# Shaping a minibinder for a DUF4326 protein

The target is a DUF4326 domain-containing protein from Sphingomonadaceae.

Target sequence: MDGRGYTPAVNAGLPRRHQRSRRKGTRTPQGVLYCGRPTIRGNPFNWKRVGGHARSVGLYDAWLHRRLGALTLGRIGYCPAEIDALFRWRHKLEAHLPQLVGVDLQCWCPLTSRWCHVDPLIAYVARFYGGRVAA

Starting binder: MSSRESRREYRARLERALREAEEMERTGGVADMAPTMRFYEAHGDDFEAVYARHRSRFGEPRSDAEPLRDLIRAIRLELRELEEAEQ

Modelled complex:
């Protein structure tokens, strides 16, 4: 398994993050689902806007767990339309989550990076939906 | 009737999706959540299906191309297939 910089125990036996290859001609492995924009599985918190990859992933995790409310988002600098879009995004993502159970996910981040939103997404799906694929 | 209307509507939706995706690529809008969410709400079901159908055909991704470019290519292929199927 190519995951480095992440705690293996959190992802042991779970679907793995796959880095999308930057080399021409490389194929997405069978059974791996792309998790970048503009798919619903992408990270809405642009790292350039929020001041870094770590903050972007932290916001994603908090948002996914419903711990990031409109007041805090406003203080971060998001306007009402953006905040509404974030809540609508989460709503649609939640409807999609059962389809992610047991599926390896792909993003552009190096597997050695500890700052990729796909890792909290994998953990979230496993925690709240994991019983559906264990069979 | 409803099958023909559905196919015509589908083609029109994909044509709109293509135009909006190209505009988003031109402006860099995919980096922003509100334009991205508006695009996904309007076209997400269609583009997820289209992207899945065509992904293996390209062997992708092509180096550092933006994911939006892959979507645009997939929509163009889907539209071409719709045109060919009408032969």
């Amino acid at each position: 398994m190519d995951g480095r910089g992440y705690t293996p125990a959190v992802n042991a036996g779970l679907p793995r993050r796959h880095q999308r290859s930057r080399r021409k001609g490389t194929r997405t492995p069978q059974g791996v689902l792309y998790c970048g924009r503009p798919t619903i599985r992408g990270n809405p918190f642009n790292w350039k806007r929020v001041g870094g990859h770590a903050r972007s992933v932290g916001l994603y995790d908090a948002w996914l767990h419903r711990r990031l409310g409109a007041l805090t988002l406003g203080r971060i600098g998001y306007c009402p339309a953006e905040i509404d879009a974030l809540f609508r995004w989460r709503h649609k993502l939640e409807a999609h989550l059962p389809q992610l159970v047991g599926v390896d996910l792909q993003c552009w981040c190096p597997l050695t990076s500890r700052w990729c939103h796909v890792d909290p997404l994998i953990a979230y799906v496993a925690r709240f939906y994991g019983g559906r694929v264990a069979a | 009737m409803s099958s023909r209307e559905s196919r015509r509507e589908y083609r029109a939706r994909l044509e709109r999706a293509l135009r909006e995706a190209e505009e988003m690529e031109r402006t860099g809008g995919v980096a922003d959540m509100a334009p991205t969410m508006r695009f996904y709400e309007a076209h997400g079901d269609d583009f997820e299906a289209v992207y899945a159908r065509h992904r293996s055909r390209f062997g992708e991704p092509r180096s550092d191309a933006e994911p939006l470019r892959d979507l645009i290519r997939a929509i163009r292929l889907e539209l071409r297939e719709l045109e060919e199927a009408e032969q």

Every structure and binding outcome here is computed rather than measured.

## The binder's helices and their connecting loop

The starting design is our first baseline, and its L68, in helix 3, just grazes the target's P38. True or false: L68P changes binding very little?

False; predicted binding deteriorates, and the variant has no reliable placement on the target. Proline cannot donate a backbone hydrogen bond, so it probably disturbs the helix. L68 stays.

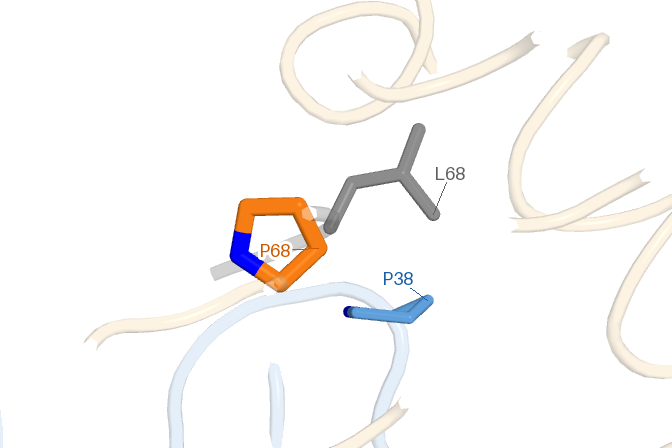
L68P beside target P38, with the old side chain in gray, the new one in orange and target residues in blue. Each close-up shows one of several predicted models, with close polar atoms joined by dashes; the text follows the consensus of the predictions, so the two can differ.

The binder's F47, in helix 2, rests against target loop residues P38 and T39. What's the verdict on F47A?

Unfavorable: predicted binding is much weaker, with no clear docking position. In this design, removing the ring likely leaves a gap that nothing makes up for. The substitution is dropped.

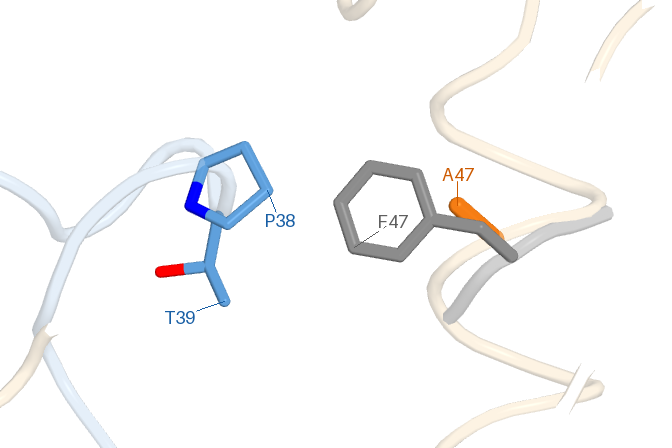
F47A laid onto the earlier pose, with target P38 and T39.

E60 sits in the loop between binder helices 2 and 3 and has no lasting contact with the target. Does E60D strengthen or weaken the complex?

It weakens the modelled complex and leaves its arrangement uncertain. The contacts don't explain why, and E60 stays.

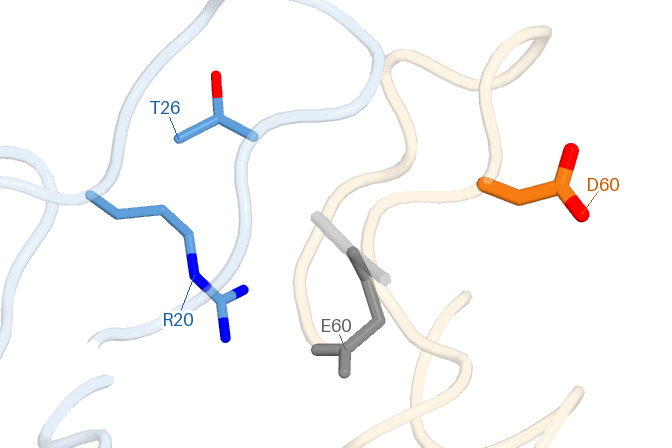
E60D laid onto the earlier pose, near target R20 and T26.

## Along helix 2

Early in helix 2, the binder's M33 touches target P44, Y78, E82, L86 and W89. What does M33V bring?

Improvement, and the predicted gain is large. Valine keeps P44, L86 and W89, lets go of Y78 and E82, and adds A85. Elsewhere, binder E48 reaches target T39 and binder L71 reaches P38, while binder E41 loses its packing against R88. A compact side chain may let the whole helix seat better. M33V joins the baseline.

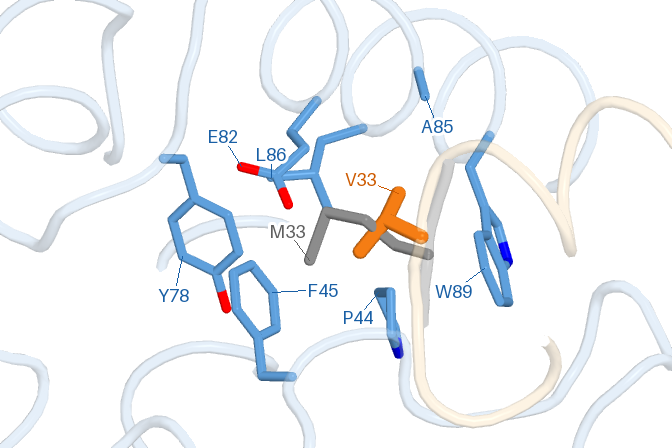
M33V among target P44, Y78, E82, A85, L86 and W89.

Toward the other end of the helix, binder R55 leans on target Q30. How, briefly, does R55K change binding?

It erodes predicted binding. Lysine keeps the charge but loses Q30, and a new contact between binder E60 and target K24 does not rescue the design. The lost contact may contribute, though the cause is unclear. The baseline is unchanged.

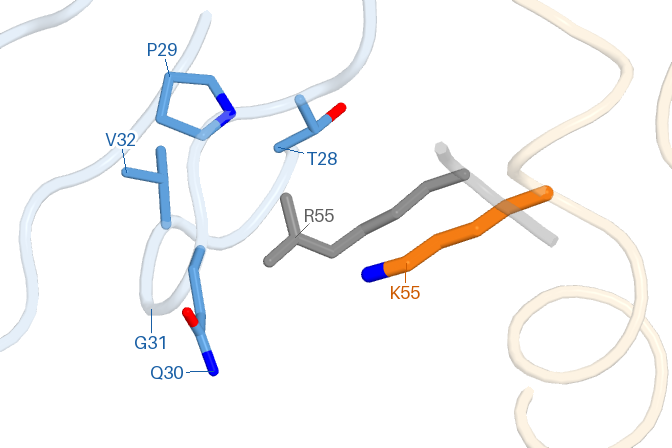
R55K beside the target stretch from T28 to V32.

Binder Y40 lies against the target's T39, I40 and K92. Would you agree that Y40W makes a better binder than the baseline?

Disagree; it is predicted to bind far worse. Tryptophan touches target P38, T39 and I40 and hydrogen-bonds to the P38 backbone, but loses K92. The binder shifts: its V30 loses a backbone hydrogen bond to target R37, and its T36 and F39 leave P38. The larger ring seems too bulky here and is discarded.

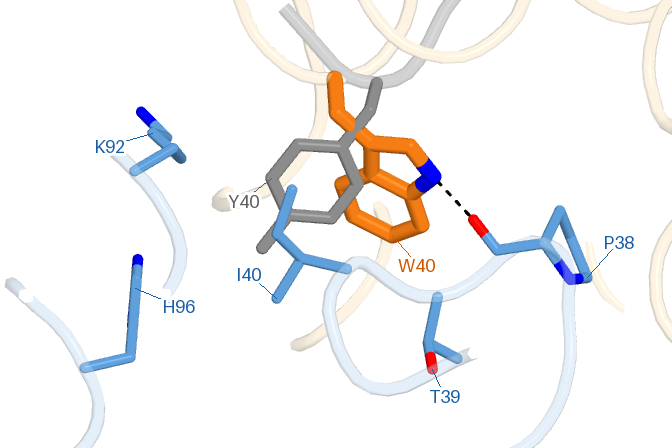
Y40W with target P38, T39, I40, K92 and H96.

Binder E41 forms a salt bridge with target R88, binder R55 touches Q30, and D64 in helix 3 has no regular partner. True or false: E41Y+R55M+D64N makes little difference?

False; computed binding deteriorates sharply, and no dependable complex emerges. Losing the salt bridge is a plausible cause, but this step cannot separate the three substitutions. None is kept.

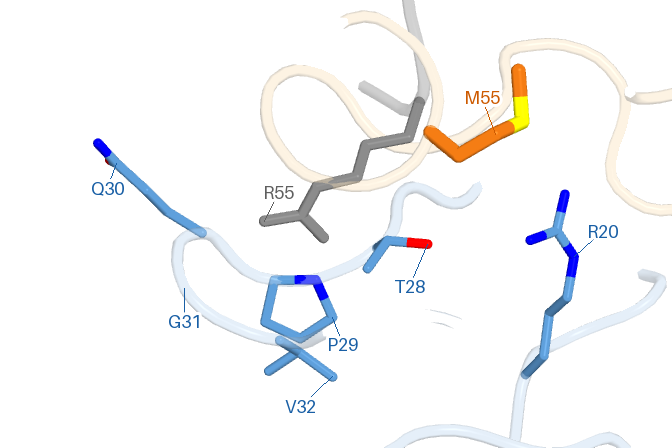
R55M near target R20 and the stretch from T28 to V32.

## Where helices 2 and 3 meet the target's P38 loop

Binder F39 and L71 both touch target P38, while binder D64 remains unengaged. What's the verdict on F39Y+D64I+L71I?

Unfavorable: weaker predicted binding. I71 still touches P38 and I64 finds target W108, but Y39 loses its hold. The new hydrophobic contact apparently fails to offset the costs of the combination, and the baseline stands.

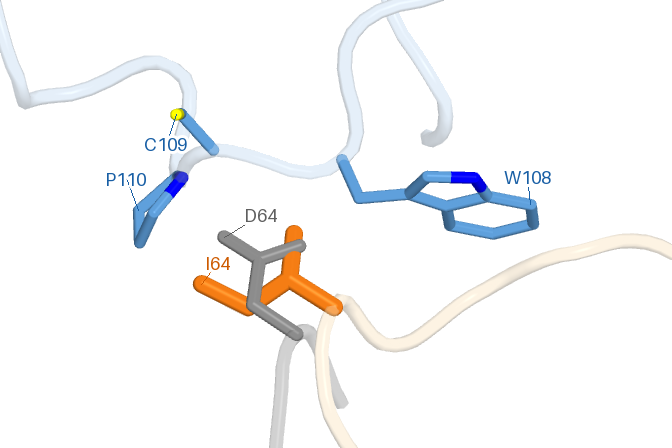
D64I beside target W108, C109 and P110.

Binder Y40 meets target T39, I40 and K92, binder R55 meets Q30, and P67 in helix 3 meets target Y34. Does Y40I+R55Q+P67H strengthen or weaken the complex?

It strengthens the modelled complex. Isoleucine keeps tyrosine's partners and adds target P38 and W89. H67 retains Y34, adds P38 and hydrogen-bonds to the R37 backbone, while Q55 only brushes target T28. Binder D64 now engages R37 through a salt bridge and a hydrogen bond, although binder P61 leaves W108 and L71 leaves P38. A snugger hydrophobic fit and new polar bonds may both help. All three substitutions enter the baseline.

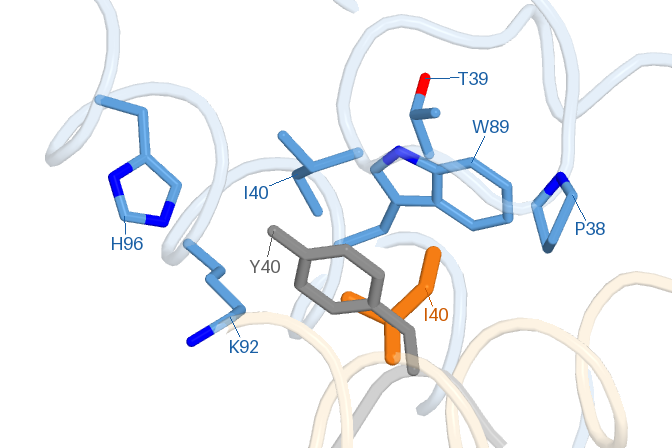
Y40I among target P38, T39, I40, W89 and K92.

Binder F39 still rests on target P38. What is the effect of F39Y alone?

None; predicted binding is about the same. Tyrosine again loses P38, suggesting that this contact matters little in the present baseline. F39 stays.

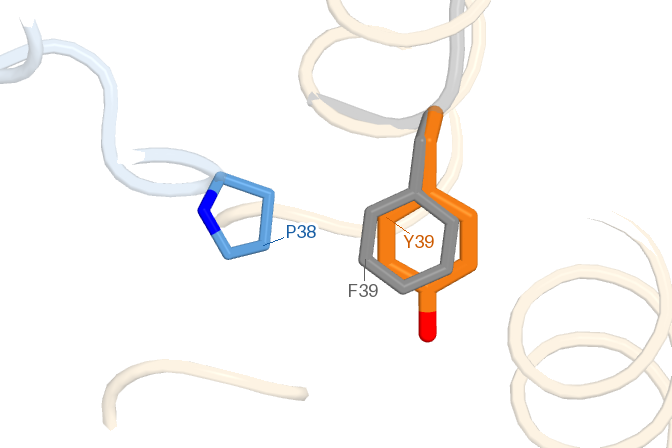
F39Y next to target P38.

## Facing the target's R41 and R88

Binder E48 touches target T39 and forms a salt bridge with target R41. Binder F39 contacts P38, and loop residue S63 skims target W108. What does F39M+E48L+S63R do to binding?

It badly erodes predicted binding. L48 keeps T39 but cannot pair with R41, and neither M39 nor R63 holds a partner. The binder shifts, its A31 losing a backbone hydrogen bond to R37 and its M37 losing target I40 and K92. The missing negative charge is a likely contributor. The set is dropped.

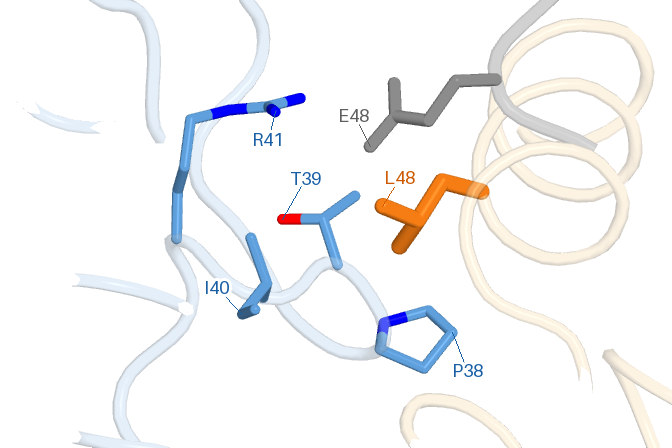
E48L with target P38, T39, I40 and R41.

Binder E48 therefore still sits against target T39 and R41. Agree or disagree: E48K binds better than the baseline?

Disagree; it is predicted to bind far worse, without settling convincingly on the target. Lysine puts a positive charge opposite R41, probably turning attraction into repulsion. It is not kept.

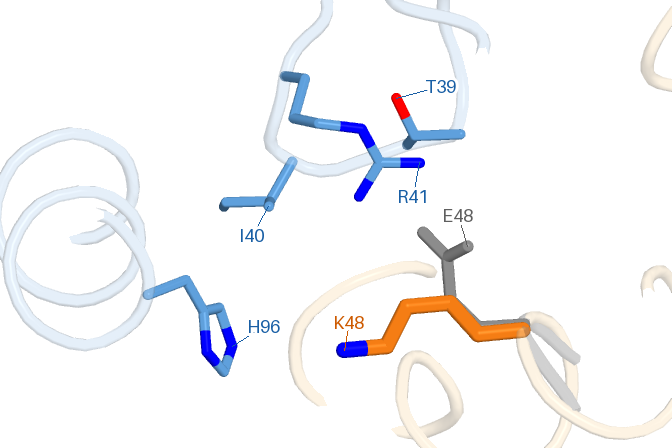
E48K laid onto the earlier pose, with target T39, I40, R41 and H96.

The binder's E41 pairs with target R88. Does E41R strengthen or weaken the complex?

It greatly weakens the predicted complex. The binder docks differently, with its new arginine bridging to target D84. Repulsion from R88 plausibly disfavors the original arrangement, and E41 stays.

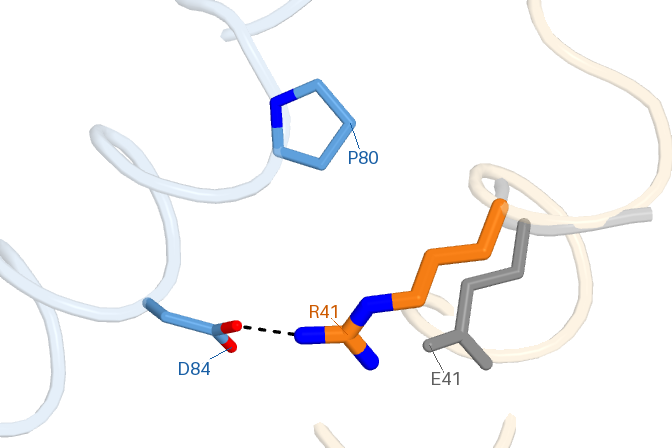
E41R with the old binder laid onto the new pose, near target P80 and D84.

Binder F47 covers target P38 and T39, E48 contacts target T39 and R41, and A52, further along helix 2, has no consistent partner. Which word sums up F47A+E48D+A52L?

Improvement, according to the prediction. A47 gives up the ring's contacts, D48 leaves T39 but preserves the R41 salt bridge, and L52 reaches L33 on a target strand. Binder M37 loses target I40, and H67 loses its bond to R37. F47A alone was very costly earlier, so the accompanying substitutions or the intervening ones presumably compensate. All three join the baseline.

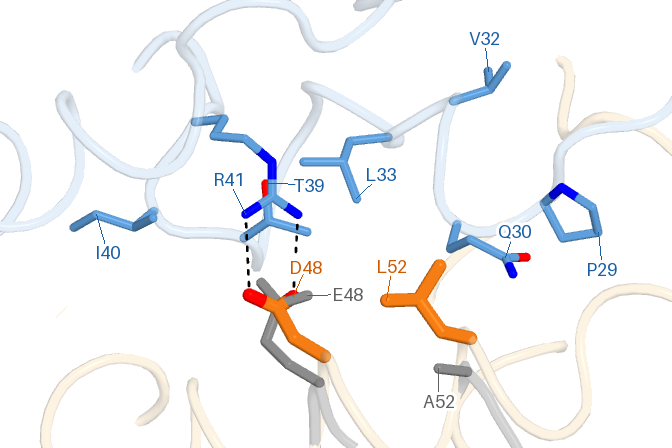
E48D and A52L with target residues including L33, T39 and R41.

## Helix 2 and its flanking loops

Binder T36 contacts target R37, P38 and W89; binder M37 contacts A85, R88, W89 and K92; and binder L52 contacts L33. How does T36F+M37L+L52T change binding?

It erodes computed binding severely. F36 trades W89 for P44, L37 gains L86 but loses R88 and K92, and T52 releases L33. Binder V33 moves from P44 toward Y78 and E82, and binder M24 and V30 lose P38, though H67 regains its R37 bond. Crowding at 36 and shorter reach at 37 and 52 could each contribute. None carries forward.

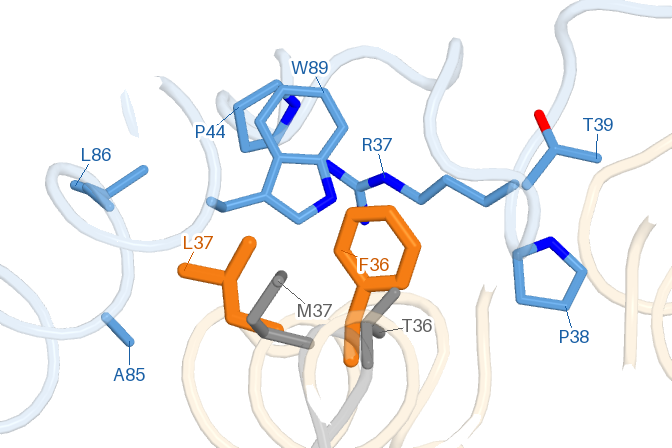
M37L and T36F among target R37, P38, P44, A85, L86 and W89.

Just before helix 2, binder A31 makes a backbone hydrogen bond to target N46. Binder V33 touches P44, A85 and L86, and binder E60 grazes Q106. True or false: A31G+V33P+E60A changes binding very little?

True, as modelled. G31 bonds to both R37 and N46, P33 touches Y78, E82 and L86, and A60 meets target R20. Binder H67 recovers its R37 bond, while binder D32 gains a salt bridge to R49 but approaches the like-charged E82. Gains and losses may cancel, and the baseline stands.

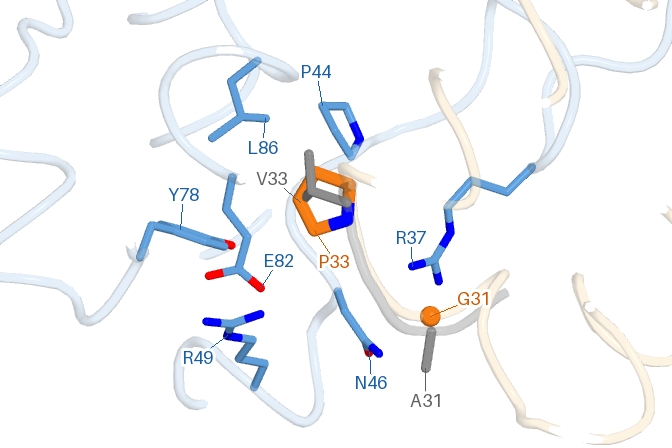
V33P and A31G with target R37, P44, N46, R49, Y78, E82 and L86.

Binder A31 bonds to target N46, binder F39 rests on P38, and binder E60 lies at the edge of Q106. What's the verdict on A31P+F39N+E60D?

Unfavorable: much weaker predicted binding, with no trustworthy placement. Proline may disrupt the loop's backbone bonding, but E60D also hurt on its own earlier, so the blame is unresolved. All three are discarded.

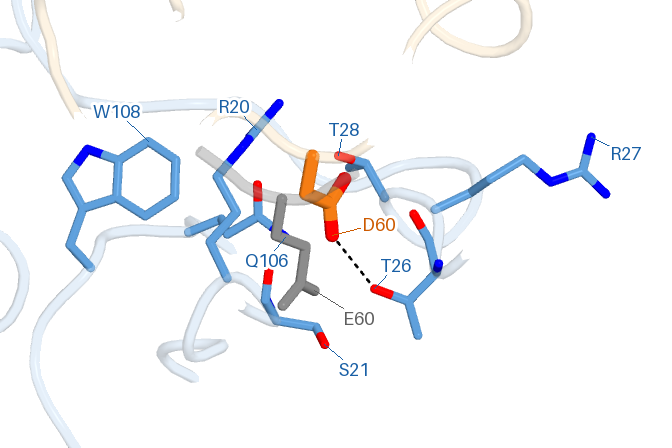
E60D near target R20, T26, Q106 and W108.

Binder I40 nestles among target P38, T39, I40, W89 and K92. Binder S63 and D64 both hydrogen-bond to target Y34, and D64 also touches G36 and holds R37 by a salt bridge and a hydrogen bond. Would you agree that I40T+S63E+D64M beats the baseline?

Disagree; it is expected to bind far worse. T40 hydrogen-bonds to the P38 backbone but packs only against target I40. E63 disengages, and M64 merely touches R37. Lost packing and polar bonds probably outweigh the contacts gained by binder V33, M37 and P61. The set is dropped.

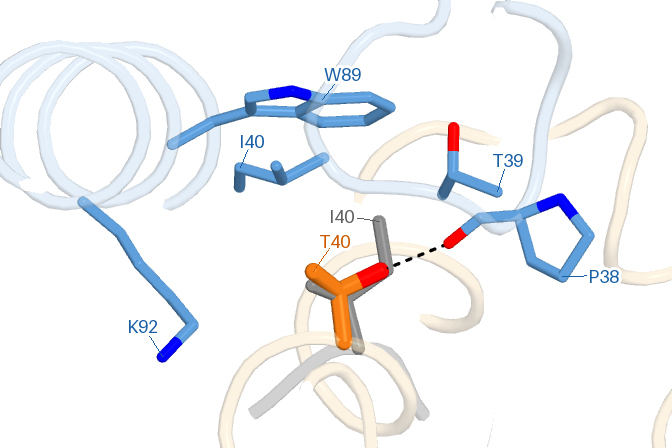
I40T with target P38, T39, I40, W89 and K92.

## The whole interface

The best design carries M33V+Y40I+F47A+E48D+A52L+R55Q+P67H. It is predicted to bind far better than the start, with a confidently modelled interface.

Final sequence: MSSRESRREYRARLERALREAEEMERTGGVADVAPTMRFIEAHGDDADAVYLRHQSRFGEPRSDAEHLRDLIRAIRLELRELEEAEQ

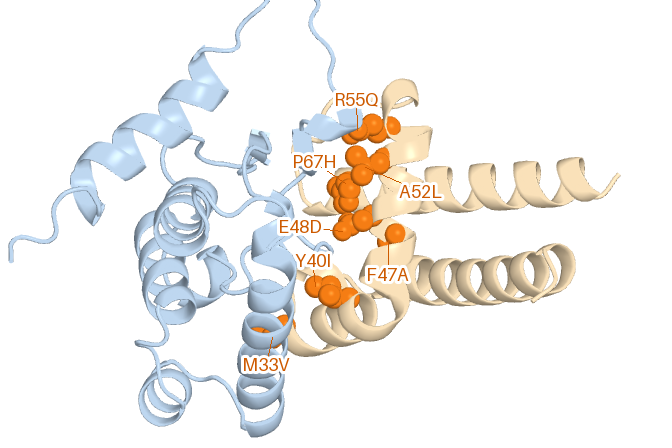
The final complex, with the target in pale blue, the binder in pale orange and side chains that differ from the start as orange spheres.

The predictions favor modestly sized hydrophobic side chains against the target's P38 loop and its helix from A85 to K92. Binder V33 has the clearest support, since M33V was tested alone. Binder T36, M37 and I40 fill out this surface, and L52 extends it to target L33, though the evidence for these comes from combined substitutions.

Around that core, the predictions favor acidic binder residues facing target arginines: E41 with R88, aspartate or glutamate at 48 with R41, and D64 with R37. The backbones of binder V30, A31 and S63 bond to target R37, N46 and Y34 respectively, and binder H67 lies against Y34.

They disfavor positive charges at binder positions 41 and 48, tryptophan at 40, lysine at 55, aspartate at 60 and proline at 68. Removing the F47 ring calls for care: it is predicted to be very costly in the starting design, yet is tolerated alongside the other final substitutions.